Designing a minibinder against a rhamnose-binding lectin-like protein

How can a small helical protein hold a surface that is part grease and part charge? Our target, a rhamnose-binding lectin-like protein from Cyprinidae, offers a leucine-rich helix beside strands and loops that carry lysine, arginine and aspartate. Burying nonpolar atoms pays, but stripping water from a charge costs energy unless a partner replaces it.

The target sequence is: MLVQKLSWIILLLFLCQHGAEAKRTVACEGKSLRLSCVWGLIKVIKANYGRTDRTTCTYGKPAHQTSNMRCFLGTSLHTMSIRCDGRKSCSVPAVNSVFSNPCVGTYKYLDVHYVCVKKDALRGNQIGASDSVHSDPVTVSKSTWK

Our starting binder, of 93 residues, is: SMEYEMRRLREIYRRIDELTDFVNSFKASGYESEELARLDFGLRVIRRNARNIERRIRAGNPEEEESILEDLEMADFTLDIVRFRLEAIEANR

Computed backbone of the complex, before any changes:
Amino acid sequence: MLVQKLSWIILLLFLCQHGAEAKRTVACEGKSLRLSCVWGLIKVIKANYGRTDRTTCTYGKPAHQTSNMRCFLGTSLHTMSIRCDGRKSCSVPAVNSVFSNPCVGTYKYLDVHYVCVKKDALRGNQIGASDSVHSDPVTVSKSTWK
Amino acid sequence: SMEYEMRRLREIYRRIDELTDFVNSFKASGYESEELARLDFGLRVIRRNARNIERRIRAGNPEEEESILEDLEMADFTLDIVRFRLEAIEANR
Repeated sequence: MLVQKLSWIILLLFLCQHGAEAKRTVACEGKSLRLSCVWGLIKVIKANYGRTDRTTCTYGKPAHQTSNMRCFLGTSLHTMSIRCDGRKSCSVPAVNSVFSNPCVGTYKYLDVHYVCVKKDALRGNQIGASDSVHSDPVTVSKSTWK
Repeated sequence: SMEYEMRRLREIYRRIDELTDFVNSFKASGYESEELARLDFGLRVIRRNARNIERRIRAGNPEEEESILEDLEMADFTLDIVRFRLEAIEANR
């Protein structure tokens, strides 16, 4: 039945929208990046201050400033999380004084992926990690990130 | 002659009930989210579609058997999605 098949397709689309609203936003070096949630609170899931392509933030820049596609800063996620996680909105300058300079001579951009989640989902991630205390010594790599 | 289809449908009803109880346990604990509300509503739609499948099985038209099997597969698939998302919510709680 055509109506029944359409009902399944609509249901799939509806169910596939569940979970946190995912967003990507970019700010070129020298500008501020703004994150906001209409519903829920910010949780940053991926961030880089640097350059990973030749097409983002290239207007008016000479090729030698935009050719390094391997410019990334491993502390970017931590910096964004400190400033934005658990907030309704935040604004972060895409500048070396906030992130440090991973690549001298490269025109950089701040590229962030984040979700909007309910307050309990933020705590649930941490609580879930704590609840899995199978007498393993807390690995330094996860408990020392601040 | 649609004994297999009816057996699969009874299991689908059982899975709907199980996942509805799972949703209700979140509500009883005071948990609220847009995703939980969507999953709860999704279970109601799956149950409505299951009742449609039941009517077509009981009508016994052999030309509909393949379409009924496809709808049973879709019911299983959508229930799998609901379960996966509810388990993810539970793990993050």

Every structure and every verdict on binding here is computed, not measured. Mutations always belong to the binder, and each design is made from and compared with the best so far, which we call the parent.

We begin with L69E and A75G in the binder's third helix. The start has no reliable placement on the target, so we cannot say what Leu69 or Ala75 touches. If I may ask, do these mutations loosen the hold?

Prediction: No, the hold is about the same. The binder still finds no definite position, so there are no contacts to interpret, and the start remains the parent.

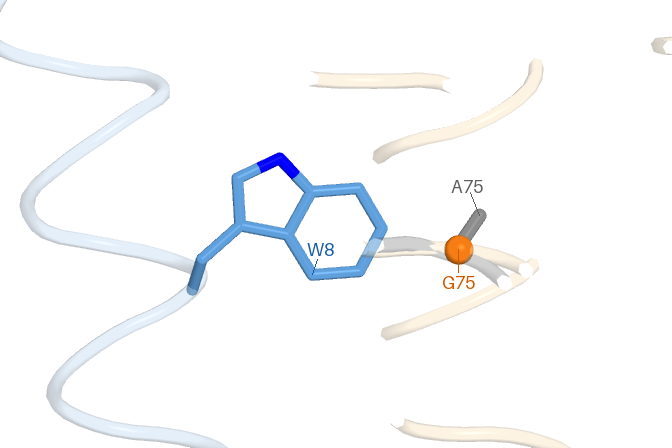
A75G is shown with the target's Trp8; in close-ups the old side chain is gray, the new one orange and target residues blue. Throughout, dashed lines are the polar contacts of just the one model drawn; the discussion ignores those that don't recur across predictions.

Now take Y4W in the first helix, with S67D and L69E in the third, again with no known contacts for the old residues. Is binding up, down or flat?

Prediction: Up, by a large margin, and this becomes the parent. The binder now settles into place. Its Trp4 lies against the target's Met69 and Arg70 and hydrogen-bonds to the backbone of Thr52. Its Asp67 forms a salt bridge with the target's Lys5 and a hydrogen bond to the backbone of Met1, while its Glu69 sits awkwardly near the target's Asp53. The broad indole and the new charge pair are plausible anchors, but we cannot divide the credit.

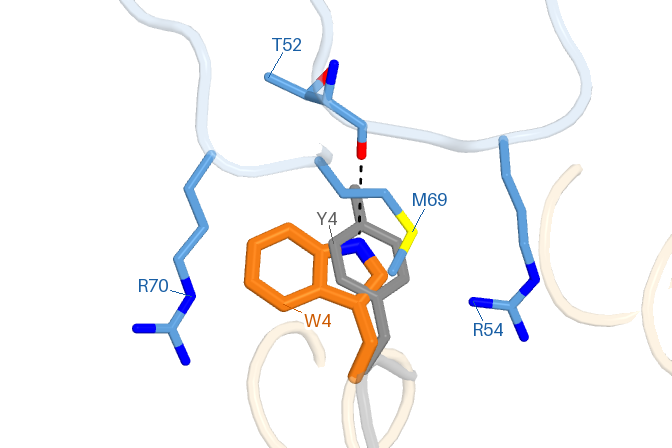
Y4W is shown with the target's Thr52, Arg54, Met69 and Arg70.

Consider R48K, V82E and F84E. The binder's Arg48 has no lasting contact, its Val82 touches the target's Leu15, and its Phe84 covers the target's Lys43, Ile45, Val115 and Val117. True or false: this design favors binding?

Prediction: False; it strongly disfavors binding, and we keep the parent. No dependable complex emerges. The likely trouble is placing carboxylates against largely nonpolar surfaces, though no mutation is tested alone.

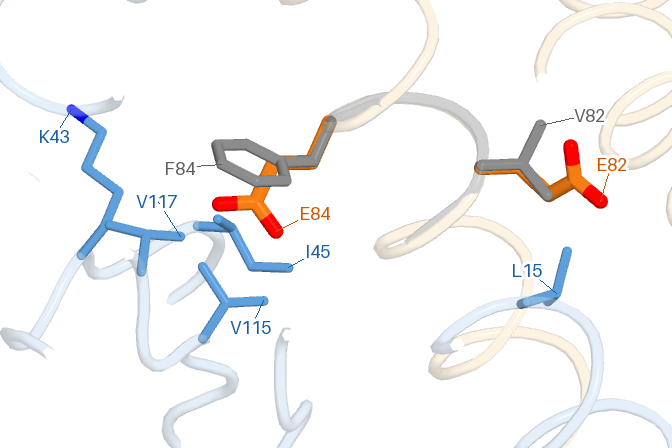
F84E and V82E are shown with the target's Leu15, Lys43, Ile45, Val115 and Val117.

Next come F41I, D71E and T78N. The binder's Phe41 rests on the target's Phe14. Its Asp71 pairs with the target's Lys5 and hydrogen-bonds to Trp8, and its Thr78 nestles among the target's Trp8, Leu11, Leu12 and Leu15. Are these mutations deleterious?

Prediction: Yes, severely, so the parent stays. The binder's position becomes uncertain. Asparagine may be too polar for that leucine cluster, although the longer acid or the branched isoleucine could also be responsible.

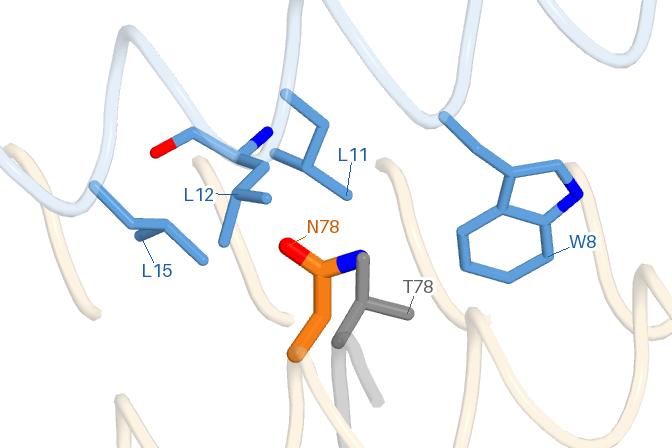
T78N is shown with the target's Trp8, Leu11, Leu12 and Leu15.

The binder's Asp80, in the third helix, lies against the target's Lys46, forms a salt bridge with it and hydrogen-bonds to His113. Does D80Y strengthen the hold?

Prediction: No, binding gets weaker, and we set the design aside. It has no trustworthy placement. This mutation acts alone, but tyrosine both removes a charge and adds bulk, and either might matter.

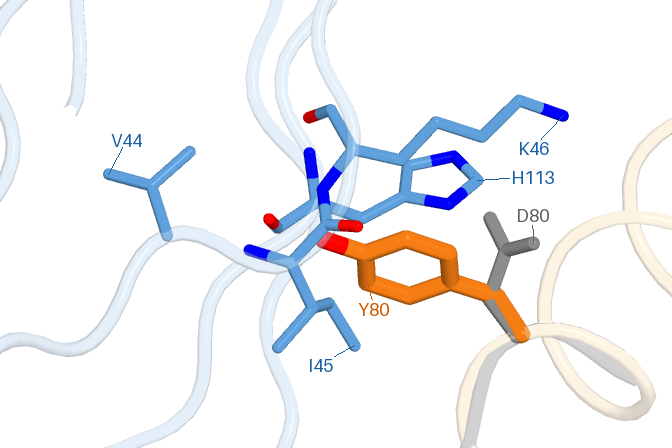
D80Y is shown with the target's Val44, Ile45, Lys46 and His113.

Try F41Y with I81L. The binder's Phe41 meets the target's Phe14, and its Ile81 meets the target's Leu15 and Ala22. Would you say these mutations reduce the hold?

Prediction: Yes, greatly, and the parent is unchanged. The complex is no longer well defined. An added hydroxyl or a shifted methyl branch might spoil a close fit, but the contacts cannot tell us which.

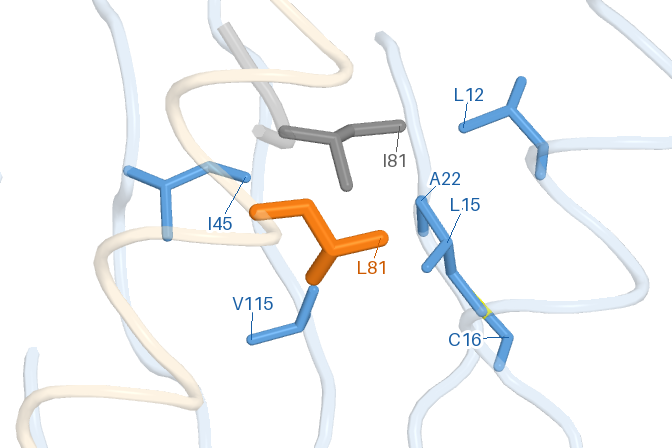
I81L is shown with the target's Leu12, Leu15, Cys16, Ala22, Ile45 and Val115.

Here are V45I, D80S and F84L. The binder's Val45 touches the target's Leu11, its Asp80 engages the target's Lys46 and His113, and its Phe84 covers the strand patch around the target's Val115. Up, down or flat?

Prediction: Far down, so none is carried forward. Again we get no reliable placement. Leucine may cover too little of the patch, isoleucine may crowd the target's helix, or serine may be a poor substitute; this design cannot separate them.

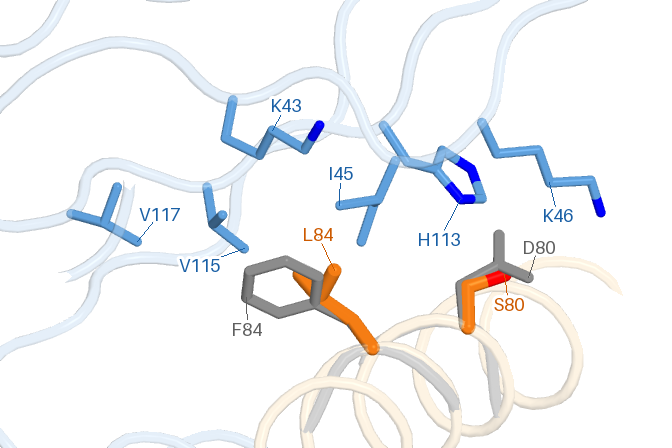
F84L and D80S are shown with the target's Lys43, Ile45, Lys46, His113, Val115 and Val117.

Turn to I46L, N49Q and E73D. The binder's Ile46 contacts the target's Leu11. Its Asn49 hydrogen-bonds to the target's Gln4 and Ser7 and leans on Gln4 and Trp8. Its Glu73 pairs with the target's Arg24 but lies near Asp53 and Asp111. True or false: these mutations favor binding?

Prediction: False; they disfavor it, and the parent stands. The binder shifts, bringing its Leu46 and Gln49 against the target's Trp8, while its Asp73 keeps the salt bridge. The hydrogen bonds from position 49 disappear, perhaps because glutamine is too long for them.

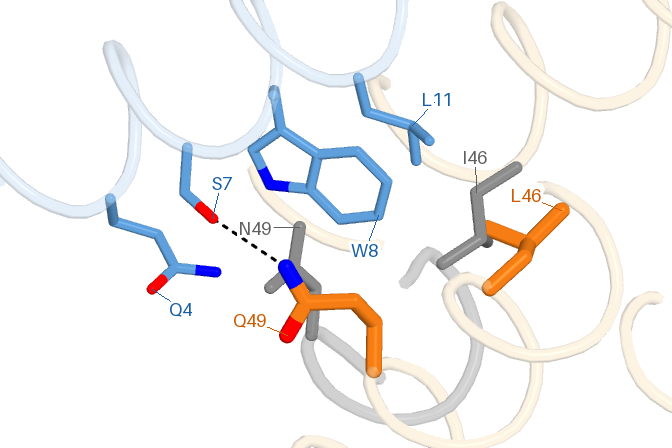
N49Q and I46L are shown with the target's Gln4, Ser7, Trp8 and Leu11.

What about E5L, L19H and N49A? The binder's Glu5 pairs with the target's Arg54, its Leu19 has no regular partner, and its Asn49 bonds to the target's Gln4 and Ser7. Is this combination deleterious?

Prediction: Yes, very, and we discard it. No convincing complex forms. Leucine cannot make the salt bridge and alanine cannot make the side-chain hydrogen bonds, so lost polar pairing is a reasonable suspect.

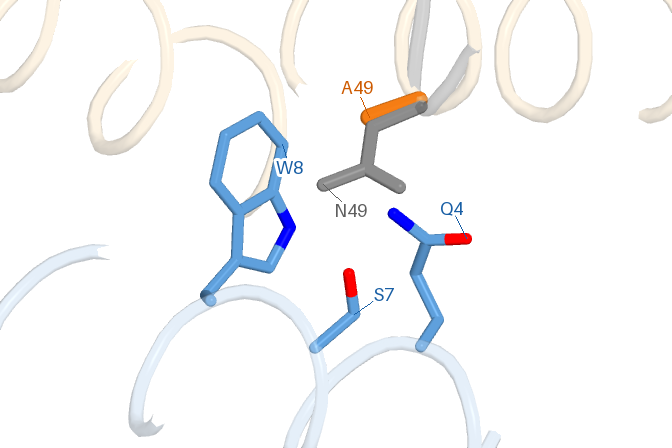
N49A is shown with the target's Gln4, Ser7 and Trp8.

Now combine F41L, E73D and E90D. The binder's Phe41 sits on the target's Phe14, its Glu73 pairs with the target's Arg24 near Asp53 and Asp111, and its Glu90 makes no consistent contact. Does the hold strengthen?

Prediction: Yes, it strengthens, giving us a new parent. The binder's Leu41 keeps the contact with the target's Phe14, and its Asp90 remains unengaged. Its Asp73 still pairs with the target's Arg24 and lies near Asp53, but is clear of Asp111. Less repulsion may help, although E73D also appeared in a weaker design and is never tested alone.

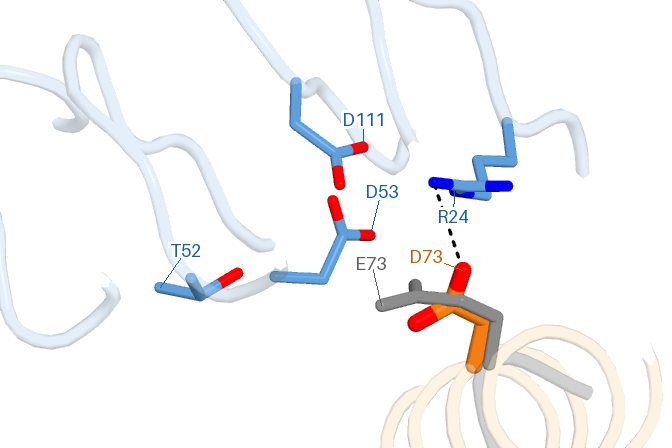
E73D is shown with the target's Arg24, Thr52, Asp53 and Asp111.

Take A75G and A88E, both in the third helix. The binder's Ala75 touches the target's Trp8, and its Ala88 has no stable partner. Do you suppose these mutations reduce the hold?

Prediction: No, the hold becomes firmer, and both are carried forward. The binder's Gly75 only grazes the target's Trp8, and its Glu88 just brushes the target's Ala121. Elsewhere, its Ile81 gains contact with the target's Leu15 and its Glu69 with Asp53, while its Phe84 leaves Lys43. These contacts do not clearly explain the gain.

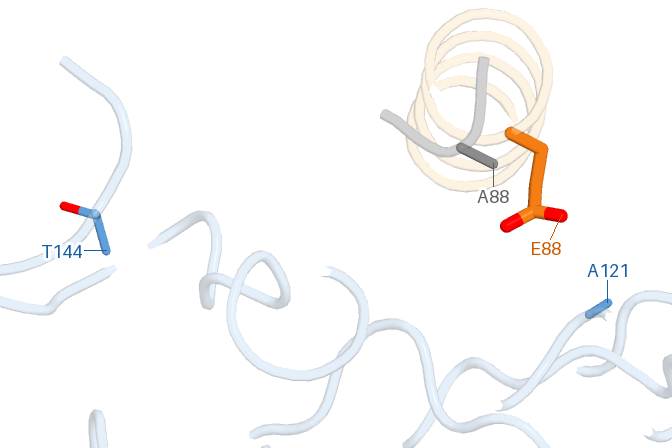
A88E is shown with the target's Ala121 and Thr144.

The binder's Arg85, also in the third helix, has no persistent contact with the target. After R85M, is binding up, down or flat?

Prediction: Flat, so we retain the parent. The binder's Met85 reaches the target's Leu15 and Cys16, but its Thr78 loses touch with that same leucine. One nonpolar contact may simply replace another.

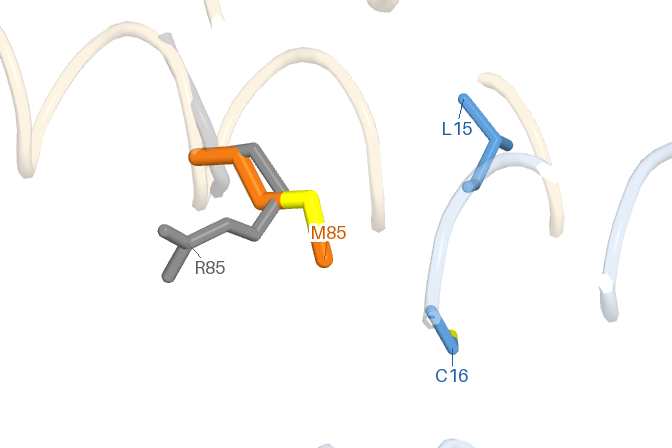
R85M is shown with the target's Leu15 and Cys16.

Consider E18H with D71P. The binder's Glu18 is unengaged, while its Asp71 pairs with the target's Lys5 and hydrogen-bonds to Trp8. True or false: this pair favors binding?

Prediction: False; it disfavors binding and is dropped. The binder's His18 finds no partner, its Pro71 scarcely reaches the target's Trp8, and its Asn49 lets go of the target's Gln4. Proline is the likelier cause, since it cannot make aspartate's polar contacts and tends to distort a helix.

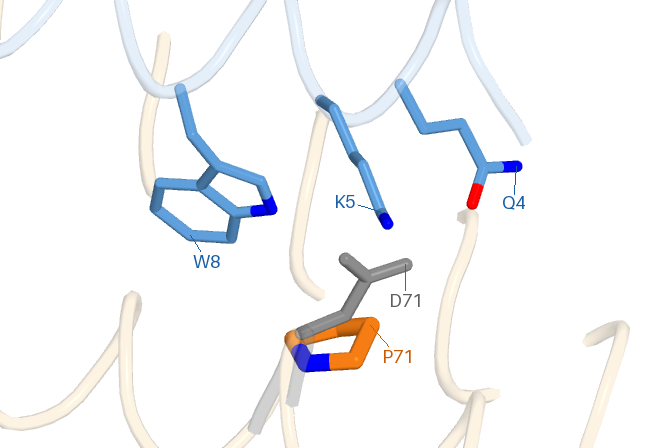
D71P is shown with the target's Gln4, Lys5 and Trp8.

Next are E66D and E70R. The binder's Glu66 rests against the target's Thr55, and its Glu70 forms a salt bridge with the target's Lys5. Are they deleterious?

Prediction: Yes, strongly, and the parent stays. The binder's Asp66 hardly reaches the target's Thr55, its Arg70 finds no steady partner, and its Asp71 also loses the salt bridge to the target's Lys5. A positive charge probably disrupts the acidic cluster that receives this lysine, though the shortening at 66 may contribute.

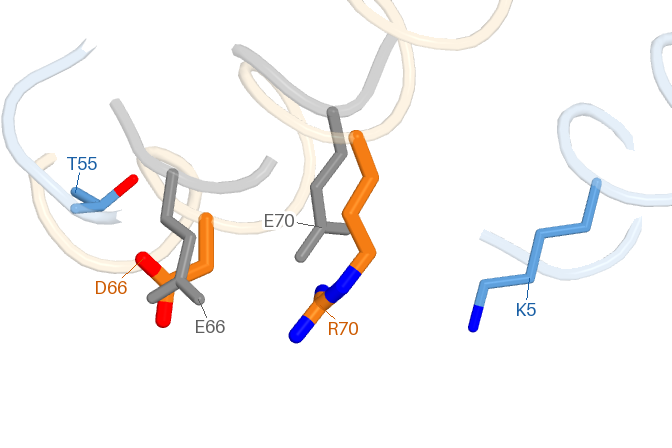
E66D and E70R are shown with the target's Lys5 and Thr55.

Return to the binder's Asp80, paired with the target's Lys46 and hydrogen-bonded to His113. Does D80S by itself strengthen the hold?

Prediction: Yes, it does, and this becomes the parent. The binder's Ser80 keeps the hydrogen bond and fits against the target's Ile45 and Lys46, while the binder's Asp76 takes over the salt bridge. So position 80 needs no charge here, and tyrosine probably suffered from its size. The earlier loss involving D80S now points toward V45I or F84L, although that parent was different.

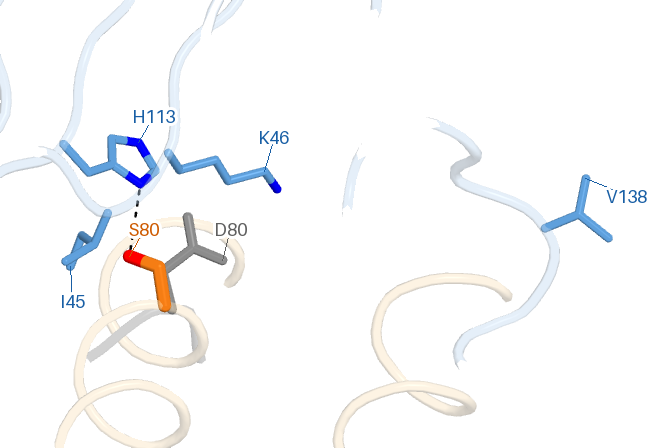
D80S is shown with the target's Ile45, Lys46, His113 and Val138.

Take L39F and E65N. The binder's Leu39, in the second helix, only skims the target's Leu15, and its Glu65 pairs with the target's Arg54. May I ask whether these mutations reduce the hold?

Prediction: Yes, by a great deal, and we keep the parent. The binder's Phe39 meets the target's Leu15 as its Thr78 loses that contact, and its Asn65 makes only glancing contact with the target's Arg54. Its Asn49 also loses the hydrogen bond to the target's Gln4. The missing salt bridge and crowding by the ring are both plausible causes.

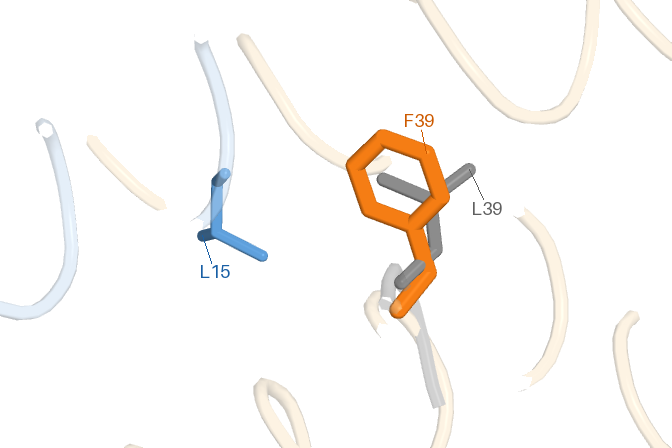
L39F is shown with the target's Leu15.

The best design overall carries Y4W, F41L, S67D, L69E, E73D, A75G, D80S, A88E and E90D. It has a confidently modelled interface and is predicted to bind far better than the start.

Its sequence is: SMEWEMRRLREIYRRIDELTDFVNSFKASGYESEELARLDLGLRVIRRNARNIERRIRAGNPEEEEDIEEDLDMGDFTLSIVRFRLEEIDANR

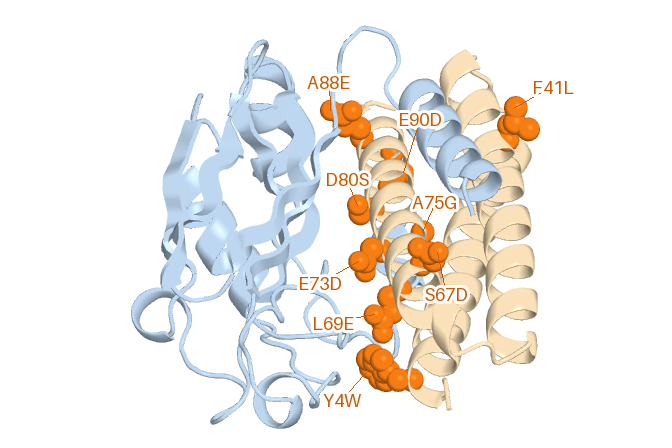
The final complex is shown with the target pale blue, the binder pale orange and side chains that differ from the start as orange spheres.

What, then, does this target want? The predictions favor a fitted, mostly nonpolar center. The binder's Leu41, Val45, Ile46, Met74, Thr78, Ile81 and Val82 line the target's helix from Trp8 to Leu15, with the binder's Asn49 hydrogen-bonding to the target's Gln4 and Ser7. The binder's Phe77 and Phe84 supply rings against the target's strands, and its Trp4 meets the loop around the target's Met69.

Around that center, the predictions favor binder acids facing target bases: Glu70 and Asp71 with Lys5, Glu65 with Arg54, Asp73 with Arg24, and Asp76 with Lys46. Position 80 of the binder does best with a small hydrogen-bonding side chain, the only gain traced to a single mutation.

They argue against bulk at binder position 80 and, less certainly because those mutations came in groups, against charges at 82 and 84, an amide at 78, replacing Asn49, and removing or reversing the acids at 65, 70 and 71. Extra nonpolar contact with the target's Leu15, from position 39 or 85, brings no predicted gain in the designs tried.